# A nanobody against the helical face of a Vibrio type III secretion protein

The surface covered by this nanobody lay along the helices of a type III secretion protein from Vibrio. A tryptophan and a cysteine offered nonpolar packing there, amid glutamines, serines and many charged side chains.

Target sequence: MALSSQEIDLIEQLLHVRKRKEERLQAQWNQLNEQQDKCKHEKQRSYQEWLISREALTNPLQTEDVMDRSQLNQLLGEKRSQYIEERSKADSVEDWHKRIEQLEREKSELWSQKTKLIRGQEKLKEVLDE

Starting nanobody: QVQLVESGGGSAQPGGSLRLSCAVSGSIFLIDTMGWFRQAPGKQRELVARIKVPGGLANYADSVKGRFTISRDNGWNTVYLQSNSLKPEDSAVYYCNVILLLGGDDDTEEYWGQGTQVTVSS

A model of the two together, with the target as the first chain:
Amino acid sequence: MALSSQEIDLIEQLLHVRKRKEERLQAQWNQLNEQQDKCKHEKQRSYQEWLISREALTNPLQTEDVMDRSQLNQLLGEKRSQYIEERSKADSVEDWHKRIEQLEREKSELWSQKTKLIRGQEKLKEVLDE
Amino acid sequence: QVQLVESGGGSAQPGGSLRLSCAVSGSIFLIDTMGWFRQAPGKQRELVARIKVPGGLANYADSVKGRFTISRDNGWNTVYLQSNSLKPEDSAVYYCNVILLLGGDDDTEEYWGQGTQVTVSS
């Protein structure tokens, strides 16, 4: 069946609208990719900070002489703070990793939507060529 | 554009509890730090609690330690302040504060909420 002039115009308008949607999906994907690259950079930075904090924990306590209770409490408080810091930095590395994985899932979803849209556009273009 | 939406304020009796929340919406972004500040009439704005979003390290003002707990959601876009054992001196406007990571190293941008009133009756 031959297409009417009105049907051709409608299909061309649909192709135009869908092209704009395709461009929006690509822009969203690019934005997620940039954020994911930033997360990868921040994960590596956190990993290096974690290594430094872990090294600080391996230093032995200085216990050459008798300490009074106040001196011991201060030393133990400092050591507790070092453990809290090391745990926080380890958790930060894991949090960045989880964020990278979440962004990868979001990128894959956008890519799937874009691919389905492109197949639909090509089908519409085939109708015009008939 | 970044928008902060605060909720959970209101009135409480002494010894009561309130849970404040602040949600960050808008374009895709990475949050470095979220927190709560408060300002009572005639006083300067003061830190209440702050959380480093990656890693979850929290810091509190001495006046609220043991009574207030800050937390964030798994999506890194909402911060909560669970405020227990409320006192009349906790009455203030509470402001959400968010520090975003931008594209460059050490490049950040700071945002403030509109404020939500917390009133603890005497």

Residues are numbered sequentially along each chain, without an antibody numbering scheme. Nothing here was measured: the structures and the effects on binding were computed, and are best read as plausible guesses.

At the start, the binder's CDR1 loop lay against the target from Gln31 to Cys39, and CDR3 reached from Lys38 to Arg45 and across to Trp96. CDR2 and the framework residues Arg72 and Trp76 covered the target from Ser88 to Arg99. Each candidate was made from the running best, initially this starting design.

## CDR3 beside target Lys38 and His41

The first candidate was G104D/D105T. Binder Gly104 had made a backbone hydrogen bond to target Lys38, and Asp105 a hydrogen bond to target His41. The candidate was about level by the score, so the starting design stayed. Asp104 found no steady partner and binder Ile28 lost target Gln31, but the backbone of Thr105 now bonded to Lys38, which may have offset the losses.

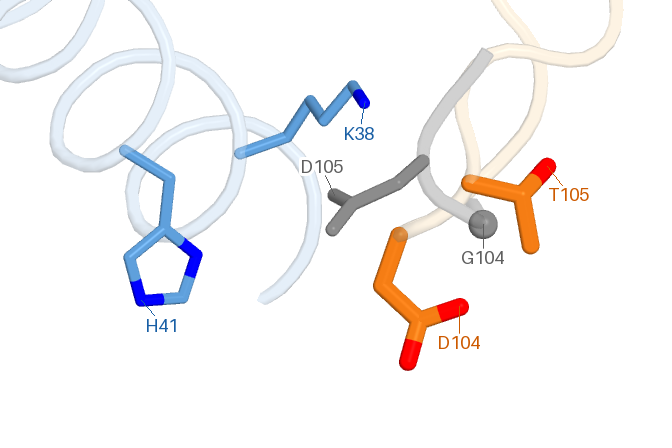
G104D/D105T is shown with old side chains in gray, new ones in orange, and target Lys38 and His41 in blue. Dashes in these pictures mark polar contacts in a single prediction; the discussion ignores those that don't recur across predictions.

## Packing by the loops along the helices

G55Y/L57H changed CDR2, where the Gly55 backbone had bonded to target Asp95 and Leu57 had rested against target Ser88. This was expected to be a far weaker binder. No reliable placement on the target emerged. A tyrosine may have been too bulky where the backbone approached the helix, though the histidine could also have contributed.

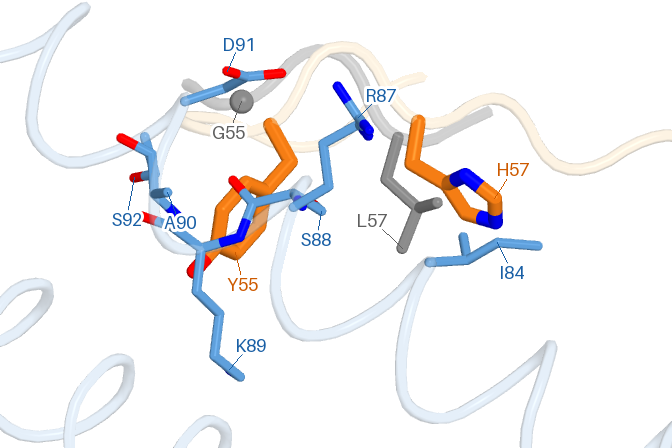
G55Y/L57H is overlaid on the earlier pose, near target Ser88, Asp91 and Ser92.

In L30D/G104D, binder Leu30 had packed against target Gln35, Lys38 and Cys39, while Gly104 had bonded to Lys38. By the score, the pair was far inferior, and its binding position was uncertain. Since G104D had been tolerated alongside D105T, suspicion fell on Asp30: a carboxylate is costly to strip of water in a site that holds a leucine.

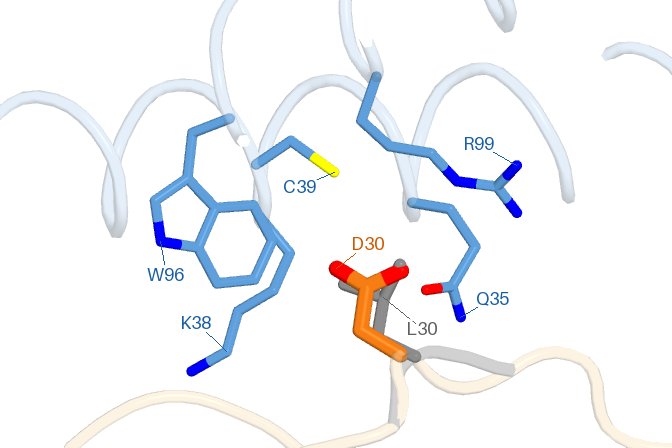
L30D is overlaid on the earlier pose, among target Gln35, Lys38, Cys39 and Trp96.

F29V/L57G shortened binder Phe29, which had grazed target Gln35 and Arg99, and removed the Leu57 side chain from target Ser88. A weaker binder was expected. Val29 kept the same faint contacts, but Gly57 held nothing steadily and binder Pro54 lost target Ser92. Looser CDR2 packing was the likelier cause.

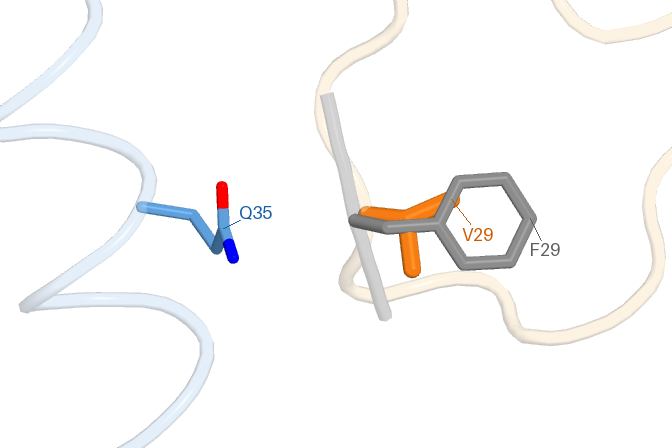
F29V appears beside target Gln35.

I28L/G104D altered binder Ile28, which had lain against target Gln31, Leu32 and Gln35, and Gly104, the partner of target Lys38. The candidate was inferior by the score. Leu28 packed only against Leu32, with a backbone hydrogen bond to Gln35, and Asp104 hardly reached Lys38. The new bond apparently did not repay the reduced packing and the lost bond to the lysine.

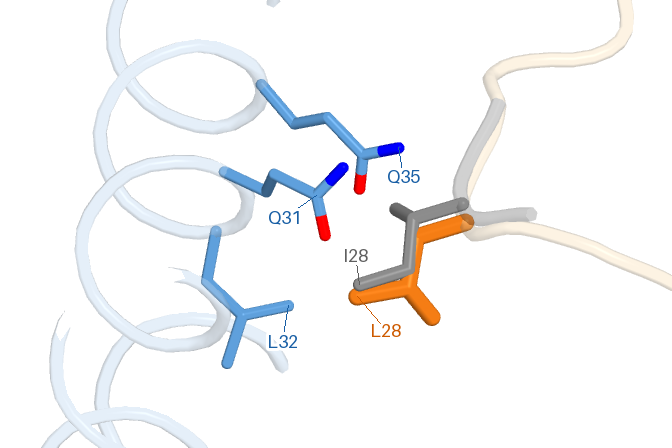
I28L is shown with target Gln31, Leu32 and Gln35.

L57I/L101K replaced two binder leucines, Leu57 on target Ser88 and CDR3's Leu101 on target Glu42 and Trp96. The result was expected to bind much more weakly, and no trustworthy complex was predicted. Although lysine might in principle pair with Glu42, losing leucine's nonpolar fit against Trp96 plausibly mattered more.

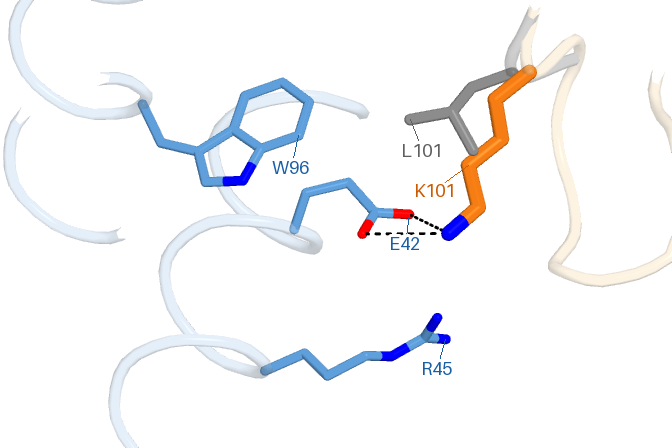
L101K is drawn with target Glu42, Arg45 and Trp96.

F29H/L30Q made CDR1 more polar. Phe29 had brushed target Gln35 and Arg99, and Leu30 had nestled against target Gln35, Lys38 and Cys39. This pair proved far inferior by the score and could not be placed with confidence. Together with the aspartate at position 30, it suggested that even an uncharged polar group suited that site poorly, though His29 may have shared the blame.

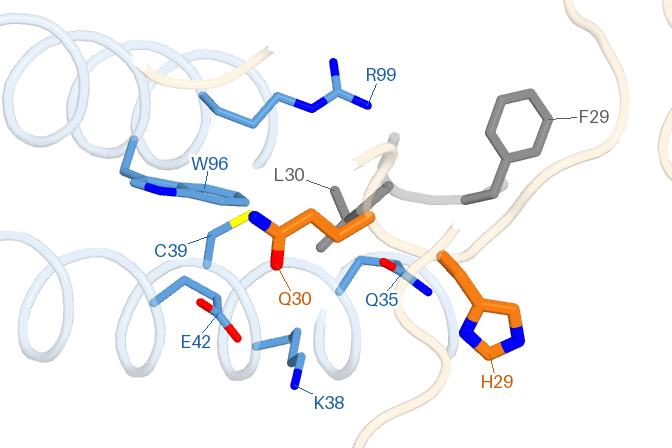
F29H/L30Q is overlaid on the earlier pose, near target Gln35, Lys38, Cys39 and Arg99.

G55L/L101E changed binder Gly55, whose backbone had bonded to target Asp95, and Leu101, which had touched target Glu42 and Trp96. The expectation was a far weaker binder. Its contacts could not be read reliably, but either mutation offered an explanation: leucine could have crowded the helix, and glutamate could have repelled Glu42.

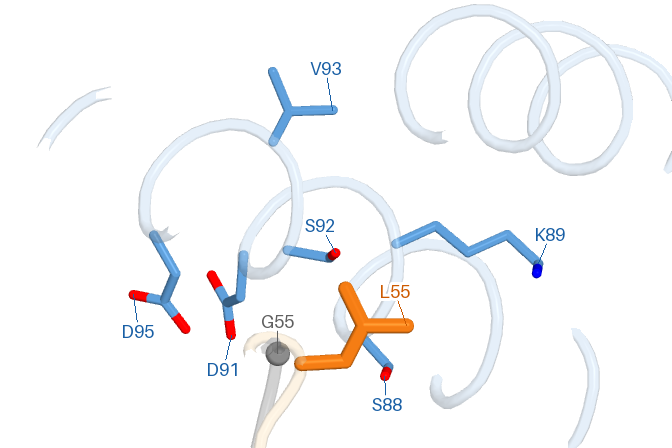
G55L is overlaid on the earlier pose, beside target Asp91, Ser92 and Asp95.

## The nonpolar center and the CDR3 edge

L30F/D105R enlarged binder Leu30, which had contacted target Gln35, Lys38 and Cys39, and reversed the charge of Asp105, the partner of target His41. It came out inferior by the score. Phe30 kept the leucine's contacts and added target Arg99, but Arg105 had no stable partner. Binder Ile28 also lost target Gln31, and Gly104 its bond to Lys38. The ring may have displaced its neighbors, or the arginine may have been unwelcome near the lysine.

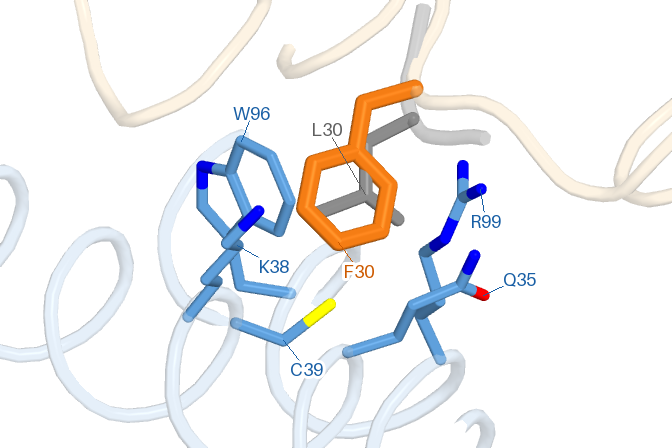
L30F appears among target Gln35, Lys38, Cys39, Trp96 and Arg99.

L102F/D106L lay within CDR3, where Leu102 had just reached target Lys38 and Asp106 had formed a salt bridge with target Arg45. Weaker binding was expected. Phe102 made no lasting contact, Leu106 only grazed target Glu42, and binder Ile28 and Leu101 lost target Gln31 and Trp96, respectively. The added nonpolar bulk seemed to supply nothing in place of the charge pair.

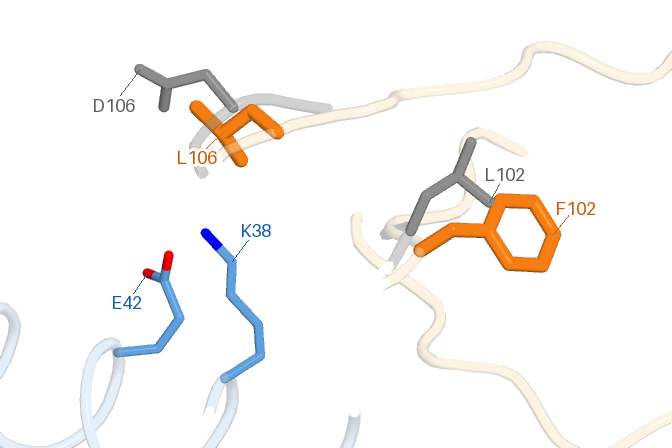
L102F/D106L is shown near target Lys38 and Glu42, with the old binder overlaid on the new pose.

With L57I/D105M, the binder residues replaced had touched target Ser88 and His41, respectively. The candidate was inferior by the score. Ile57 still rested on Ser88, whereas Met105 held no steady contact. As with arginine, a long side chain at position 105 had lost a hydrogen bond without replacing it, a possible reason for the decline.

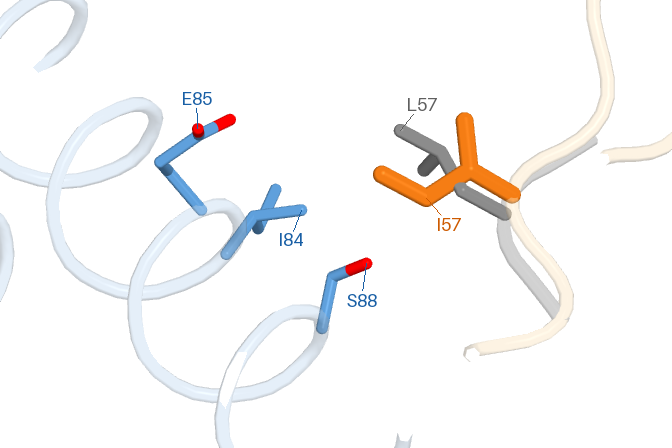
L57I is drawn beside target Ile84, Glu85 and Ser88.

L30F/L101E changed binder Leu30, on target Gln35, Lys38 and Cys39, and Leu101, on target Glu42 and Trp96. It was expected to be a much weaker binder, and it yielded no dependable pose. Phe30 had earlier been compatible with a defined complex, while every candidate with a charge at position 101 had lacked one, making Glu101 the likelier culprit. The starting design remained the running best.

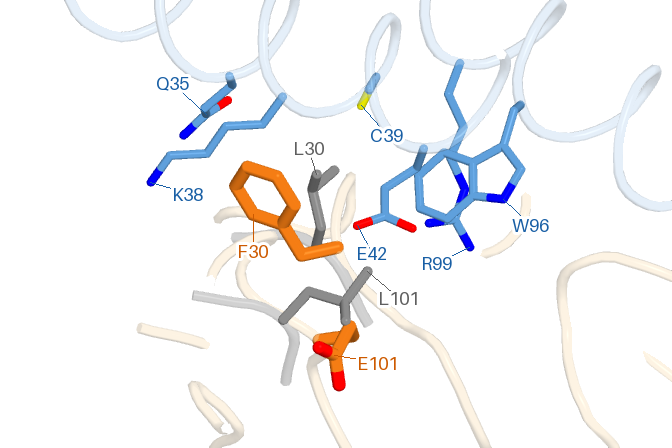
L30F/L101E is shown with target Lys38, Cys39, Glu42 and Trp96.

## The helix from target Gln31 to Lys38

G103L/D105S replaced binder Gly103, which had skimmed target Lys38, and Asp105, which had bonded to target His41. This candidate was superior by the score and became the running best, carrying both mutations forward. Leu103 packed against target Glu34, Gln35 and Lys38, and the Ser105 backbone took over the bond to Lys38 from Gly104. Binder Asp106 gained a salt bridge to that lysine, although it also came near the like charge of target Glu42, and binder Ile28 lost target Leu32. Long polar side chains have hydrocarbon stems, and covering them with leucine probably helped, but the two mutations were not tested separately.

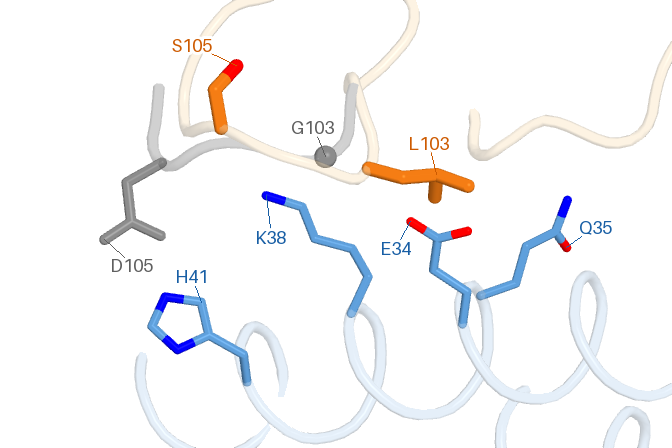
G103L/D105S appears with target Glu34, Gln35, Lys38 and His41.

L30R/L103Y altered binder Leu30, by then against target Lys38 and Cys39, and Leu103, against target Glu34, Gln35 and Lys38. A far weaker binder than the running best was expected, and neither mutation was kept. No convincing arrangement emerged. Arginine may have fitted the nonpolar site as poorly as aspartate and glutamine appeared to, and tyrosine may have been too large for its place.

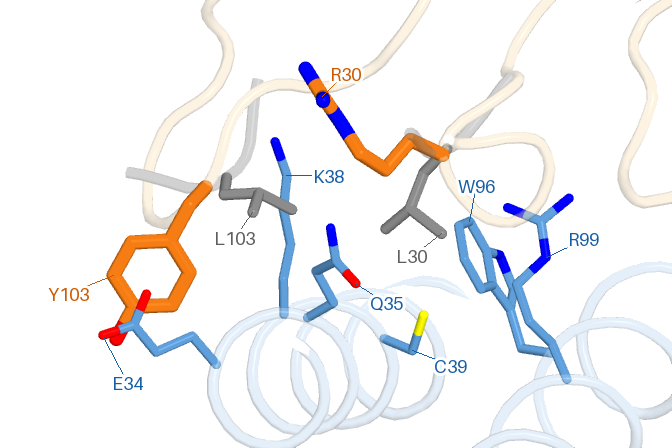
L30R/L103Y is drawn with target Glu34, Gln35, Lys38 and Cys39.

F29Y/L100E changed binder Phe29, in slight contact with target Gln35 and Arg99, and CDR3's Leu100, which had no steady target contact. Expected to be a stronger binder, it became the running best. Tyr29 packed against target Gln31 and Gln35, and its backbone hydrogen-bonded to Arg99, while Glu100 still had no steady partner. Tyrosine's polar-tipped ring may have suited the glutamines, although an indirect effect of Glu100 could not be excluded.

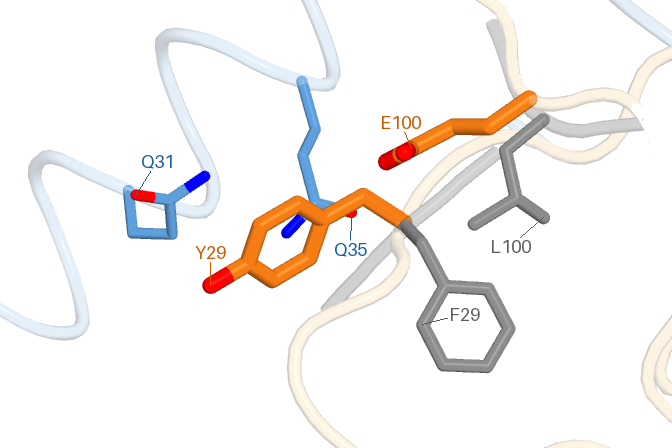
F29Y/L100E is shown with target Gln31 and Gln35.

## The whole interface

The overall best design carried F29Y/L100E/G103L/D105S. It was far superior to the start by the score, and its interface was predicted with moderate confidence.

Final nanobody: QVQLVESGGGSAQPGGSLRLSCAVSGSIYLIDTMGWFRQAPGKQRELVARIKVPGGLANYADSVKGRFTISRDNGWNTVYLQSNSLKPEDSAVYYCNVIELLLGSDDTEEYWGQGTQVTVSS

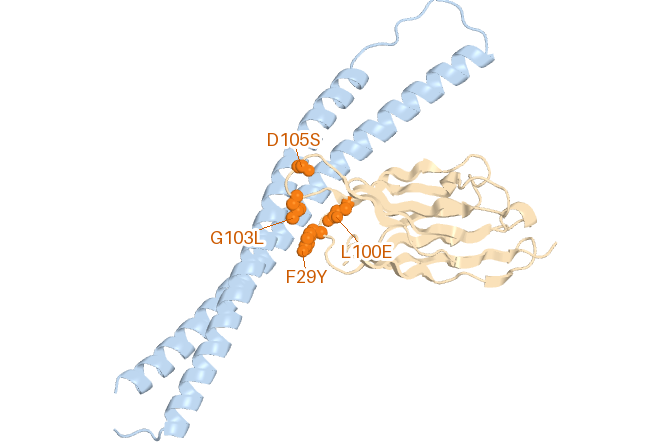
The final complex is shown with the target in pale blue, the binder in pale orange, and side chains that differ from the start as orange spheres.

The predictions favored a nonpolar center, with binder Leu30, Pro54, Trp76 and Leu101 gathered around target Trp96. In CDR2 they favored keeping Gly55 beside target Asp95 and Leu57 against target Ser88. Binder Arg72 also paired with Asp95, though it, Pro54 and Trp76 were never varied. Around this center, they favored binder Tyr29 against the target's glutamines, Leu103 across target Glu34, Gln35 and Lys38, a small polar residue at binder position 105, and Asp106 paired with target Lys38 and Arg45.

They disfavored charged or polar residues at binder position 30, either charge at 101, bulk at 55, long side chains at 105, and loss of the acid at 106. Because every candidate carried two mutations, these preferences for single positions remained inferences.